Scientist: The target is a bacterial transcriptional regulator: MPEITRFYGIVIKMYFGDHLPPHFHAIYGEYVGMFNINTLEMIEGDLPKRAREMIIEWASKYQNELLDIWESQKFIRLPGLE

The starting binder is an antibody Fv: VH: EVQLVESGGGLVQPGGSLRLSCAASGFNFDDYAMNWVRQAPGKGLEWVSWILALVNLTYYADSVKGRFTISRDNAKNSLSLQMNSLRDEDTAVYYCARLFHTKKGNGLDVWGQGTTVTVSS VL: DIQMTQSPSSVSASVGDRVTITCRASQGIYNSLAWYQQKPGKAPKFLIYAYDTLQSGVPSRFSGSGSGTDFTLTISSLQPEDFATYYCLQHTRGRVTFGGGTKVEIK

How does it sit?

Colleague: All structures and binding outcomes here are computed, not measured. H: and L: mark the antibody's heavy and light chains, each numbered sequentially; target residues have no prefix.

CDR-H3 and CDR-L3 meet the target loop running from Asn38 to Glu44. CDR-H2 rests against helical residues from Lys49 to Ile56, while the light chain reaches Leu20, Pro22 and the helical stretch from Asn64 to Glu71.

Scientist: What happens with H:L57Q and L:N31T?

Colleague: H:Leu57 in CDR-H2 grazes Ile56 and Ser60, and L:Asn31 in CDR-L1 touches Leu20. The pair is predicted to be deleterious, so the start remains our baseline. Glutamine meets Ser60 and threonine keeps Leu20, while H:Leu54 loses Glu53. Neither mutation can be blamed alone.

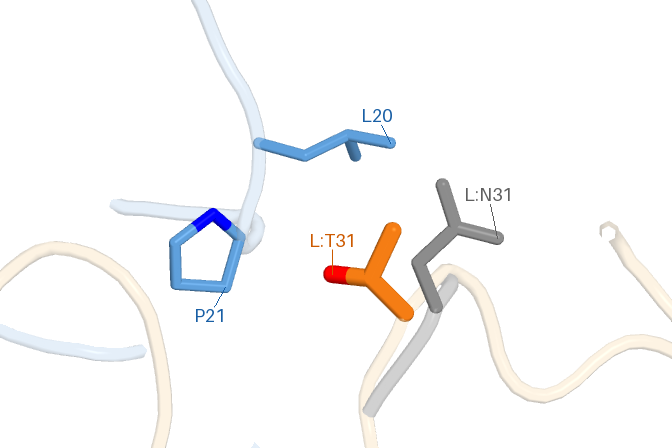
L:N31T is shown near Leu20 and Pro21, with the old side chain gray, the new one orange and target residues blue. Only one of the repeated predictions is pictured each time, with dashes for its possible hydrogen bonds; only those that persist from model to model count as bonds in the text.

Scientist: And L:R93H?

Colleague: L:Arg93 in CDR-L3 forms a salt bridge with Glu71, touches Leu67, and hydrogen-bonds to Asn64 and, through its backbone, Asn38. Histidine is predicted to be deleterious. It keeps only Asn38 and Leu67, probably lacking the reach and charge for the others.

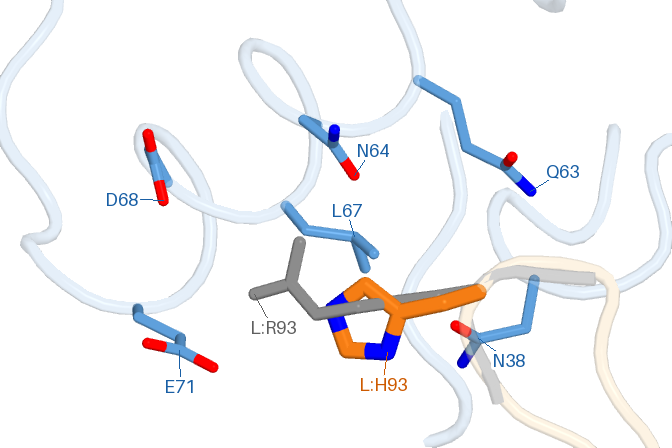
L:R93H is shown with Asn38, Asn64, Leu67 and Glu71.

Scientist: What about H:L57T with H:H101T?

Colleague: H:Leu57 skims Ile56 and Ser60; H:His101 in CDR-H3 lies against Glu41 and Ile43. This variant is predicted to be beneficial and becomes the baseline. H:Thr57 touches Ser60. H:Thr101 keeps histidine's partners, adds Asn36, and hydrogen-bonds to Thr39 and Glu41. Elsewhere, L:Arg93 gains a salt bridge with Asp68. A small hydroxyl-bearing residue may suit the target loop, though this pair cannot separate the contributions.

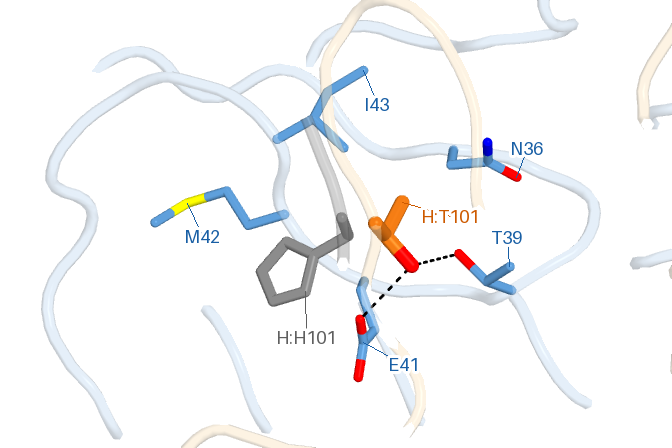
H:H101T is shown with Asn36, Thr39, Glu41 and Ile43.

Scientist: How do H:K104I and L:Y30D fare?

Colleague: H:Lys104 in CDR-H3 brushes Pro21. L:Tyr30 in CDR-L1 contacts Leu20, Pro22 and Leu67 and hydrogen-bonds to Glu71. Together the mutations are predicted to be neutral, and neither is kept. Isoleucine stays peripheral, while aspartate retains Pro22 and puts negative charge near Glu71. The contacts don't explain this tolerance.

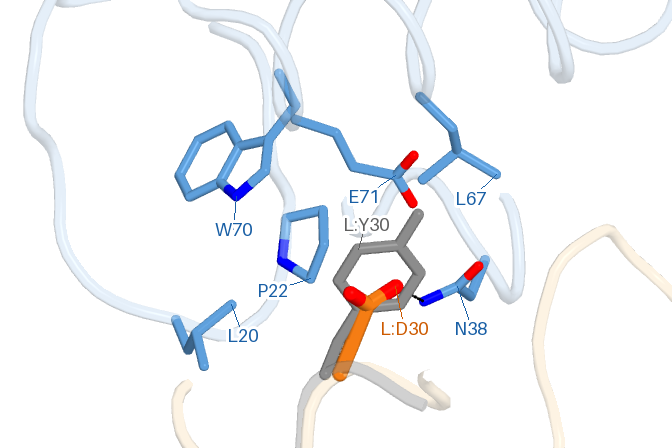
L:Y30D is shown with Leu20, Pro22, Leu67 and Glu71.

Scientist: Suppose H:T101H restores the histidine?

Colleague: H:Thr101 touches Asn36 and Ile43 and bonds to Thr39 and Glu41. Reverting it is predicted to be deleterious. Histidine hydrogen-bonds to Glu41 and the Met42 backbone but loses Asn36 and Thr39. This isolates a contribution from threonine, plausibly its closer fit there.

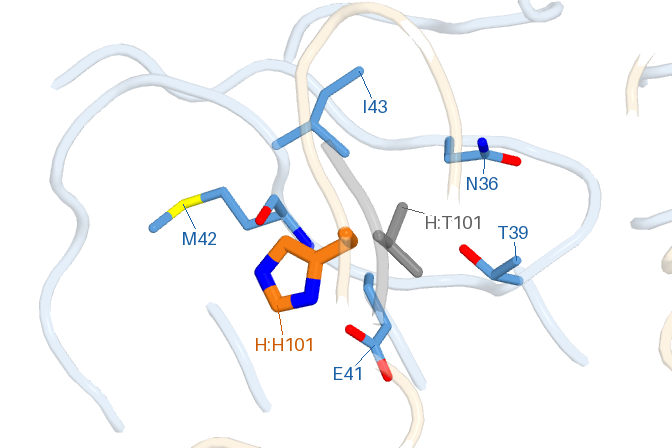
H:T101H is shown with Asn36, Thr39, Glu41 and Met42.

Scientist: What of H:L54N plus L:R93L?

Colleague: H:Leu54 in CDR-H2 rests on Arg52 and Ile56, while L:Arg93 engages Asn38, Asn64, Leu67, Asp68 and Glu71. The combination is predicted to be strongly deleterious. Asparagine hardly reaches Arg52 and Glu53. Leucine touches Asn64 and Leu67 but forms none of arginine's polar bonds. Either loss could matter.

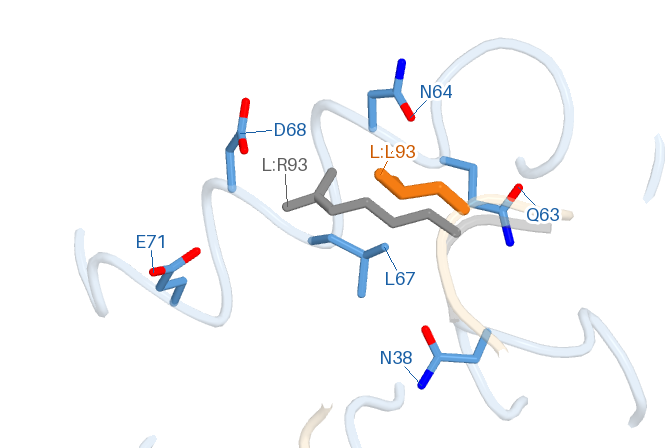
L:R93L is shown with Asn64, Leu67, Asp68 and Glu71.

Scientist: And H:T101Y?

Colleague: Threonine sits among Asn36, Thr39, Glu41 and Ile43. Tyrosine there is predicted to be strongly deleterious. It contacts only Glu41, both hydrogen bonds vanish, and H:Ala33 loses its backbone bond to Glu41. The ring is probably too bulky to place its hydroxyl where threonine does.

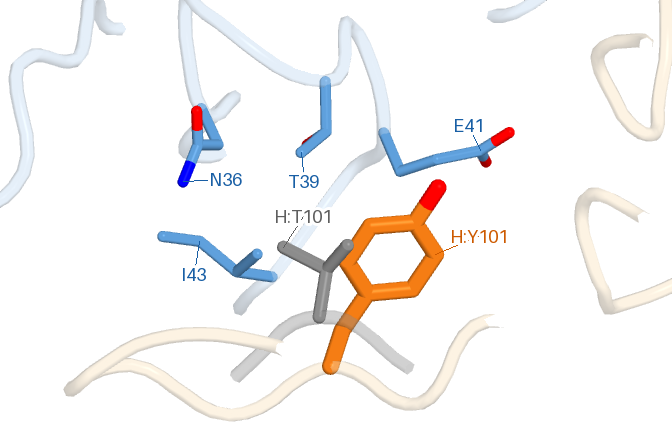
H:T101Y is shown with Asn36, Thr39, Glu41 and Ile43.

Scientist: What do H:W50F and L:T92V do?

Colleague: H:Trp50 in CDR-H2 touches Thr39, and L:Thr92 in CDR-L3 touches Asn38. The variant is predicted to be neutral, so the baseline stands. Phenylalanine only grazes Thr39, while valine keeps Asn38, perhaps because it resembles threonine in shape.

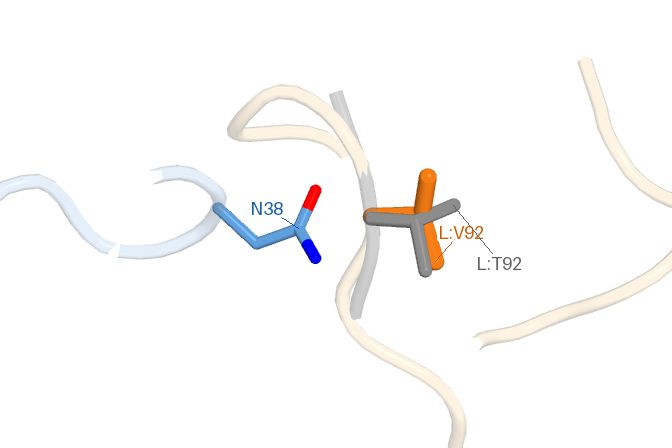
L:T92V is shown beside Asn38.

Scientist: How about H:N106Y?

Colleague: H:Asn106 in CDR-H3 contacts just Thr39. This mutation is predicted to be beneficial and joins the baseline. Tyrosine spreads across Asn36, Asn38 and Thr39. Its broader coverage likely outweighs L:His91 losing contact with Thr39.

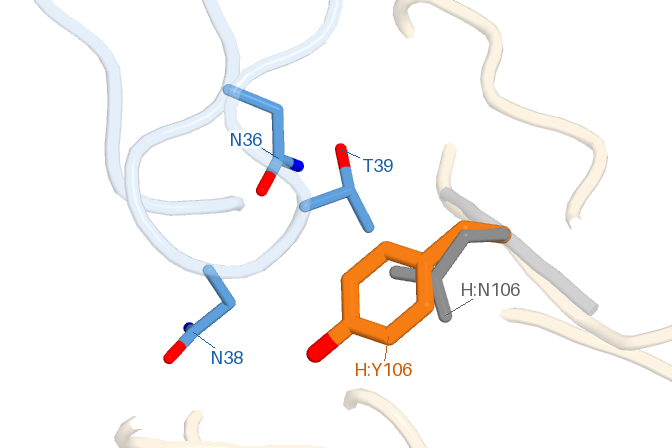
H:N106Y is shown with Asn36, Asn38 and Thr39.

Scientist: What follows from H:L99R?

Colleague: H:Leu99 in CDR-H3 also lies against Thr39. Replacing it is predicted to be deleterious. Arginine gains a salt bridge with Glu41 and a hydrogen bond to the Thr39 backbone. However, H:Asp31 loses its salt bridge with Arg52, H:Ala33 its bond to Glu41, and H:Trp50 its contact with Thr39. Accommodating the longer side chain seems to cost more than it gains.

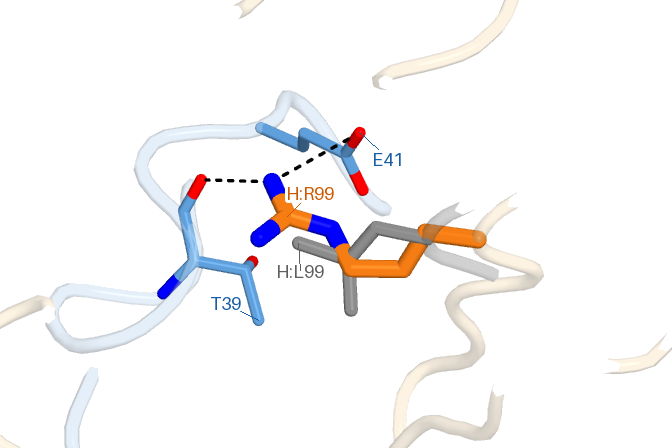
H:L99R is shown with Thr39 and Glu41.

Scientist: And L:R93L alone?

Colleague: Arginine pairs with Asp68 and Glu71 and bonds to Asn64, besides contacting Asn38 and Leu67. Leucine is predicted to be strongly deleterious. The backbone bond to Asn38 and the Leu67 contact survive. As with histidine, losing the salt bridges and the Asn64 bond is the likely cause.

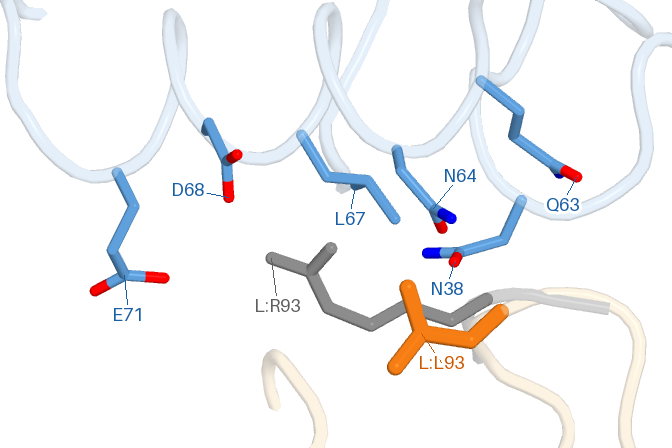
L:R93L is shown with Asn38, Asn64, Asp68 and Glu71.

Scientist: What if H:L99R comes with H:K104W?

Colleague: H:Leu99 touches Thr39, and H:Lys104 scarcely reaches Pro21. This pair is predicted to be strongly deleterious. Arginine again bridges to Glu41 while the H:Asp31 and H:Trp50 contacts disappear, and H:Thr101 now loses Asn36. Tryptophan merely skims Leu20 and Pro21. It may add to the penalty, but its own contacts don't show how.

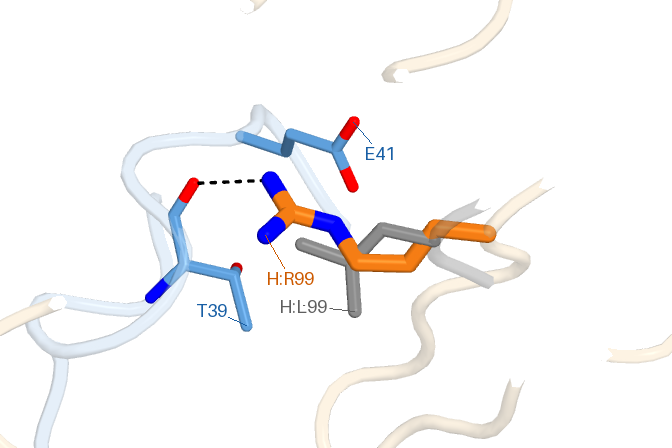
H:L99R is shown beside Thr39 and Glu41.

Scientist: What about H:L52V?

Colleague: H:Leu52 in CDR-H2 leans on Leu40. Valine is predicted to be beneficial and enters the baseline. It contacts Ile56 instead, and hydrogen bonds involving backbone atoms appear between H:Thr101 and Glu41, L:His91 and Asn38, and L:Gly94 and Gln63. The shorter side chain may let both chains settle more snugly.

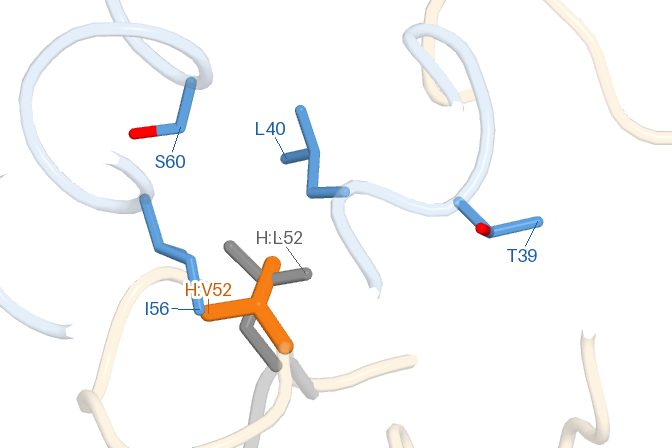
H:L52V is shown with Thr39, Leu40, Ile56 and Ser60.

Scientist: How does H:T101Y fare with H:K103I?

Colleague: H:Thr101 bonds to Thr39 and Glu41, and nearby H:Lys103 forms a salt bridge with Glu44. Changing both is predicted to be strongly deleterious. Tyrosine touches Glu41 and Ile43, and isoleucine touches Leu20 and Met34, but those polar bonds are gone. Tyrosine's earlier result suggests it could explain much of this, leaving isoleucine's share unclear.

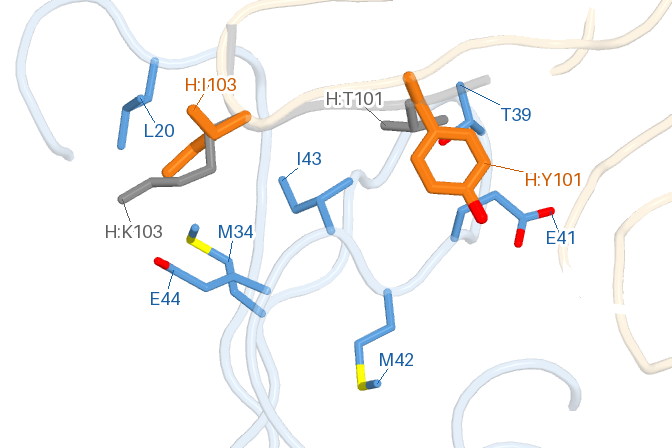
H:T101Y and H:K103I are shown with Leu20, Met34, Thr39, Glu41, Ile43 and Glu44.

Scientist: And H:D30Y with H:W50Y?

Colleague: H:Asp30 in CDR-H1 forms a salt bridge with Lys49, and H:Trp50 rests on Thr39. The variant is predicted to be strongly deleterious. H:Tyr30 touches Lys49 without pairing charges, H:Tyr50 only brushes Asn38, and L:Gly94 loses its bond to Gln63. The missing salt bridge may matter, but neither mutation is isolated.

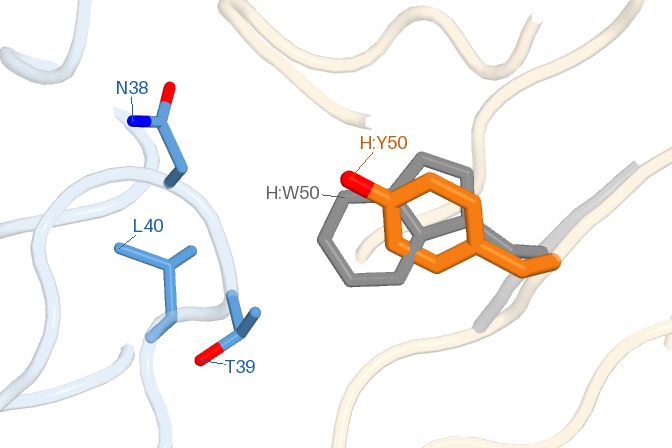
H:W50Y is shown with Asn38, Thr39 and Leu40.

Scientist: Which design comes out best overall?

Colleague: The one carrying H:L52V, H:L57T, H:H101T and H:N106Y: VH: EVQLVESGGGLVQPGGSLRLSCAASGFNFDDYAMNWVRQAPGKGLEWVSWIVALVNTTYYADSVKGRFTISRDNAKNSLSLQMNSLRDEDTAVYYCARLFTTKKGYGLDVWGQGTTVTVSS VL: DIQMTQSPSSVSASVGDRVTITCRASQGIYNSLAWYQQKPGKAPKFLIYAYDTLQSGVPSRFSGSGSGTDFTLTISSLQPEDFATYYCLQHTRGRVTFGGGTKVEIK

It is predicted to bind far better than the start, with a confidently modelled interface.

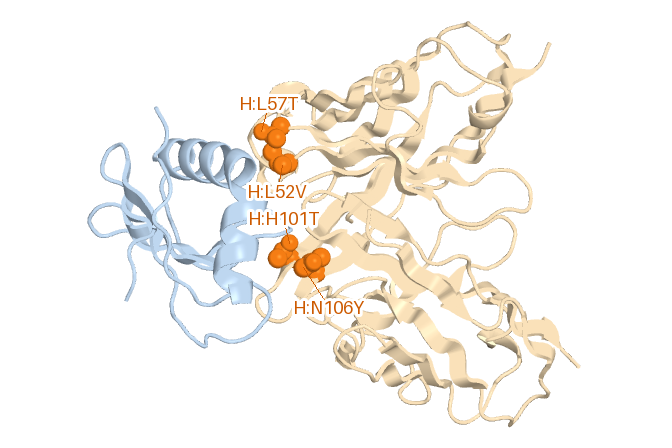
The whole final complex is shown with the target pale blue, the binder pale orange and side chains that differ from the start as orange spheres.

Scientist: So what does this target want from a binder?

Colleague: The predictions favor a close fit around Asn36 to Ile43, with a small hydrogen-bonding threonine at H:101, a broad aromatic tyrosine at H:106 and leucine at H:99. They also favor compact valine at H:52, facing Ile56, and long, positive arginine at L:93, reaching Asn64, Asp68 and Glu71. H:Asp30, H:Asp31 and H:Lys103 supply complementary charges, though their individual value, like that of H:Thr57, is unresolved.

The predictions disfavor histidine or tyrosine at H:101, histidine or leucine at L:93, and arginine at H:99, where a new salt bridge comes at the expense of existing contacts.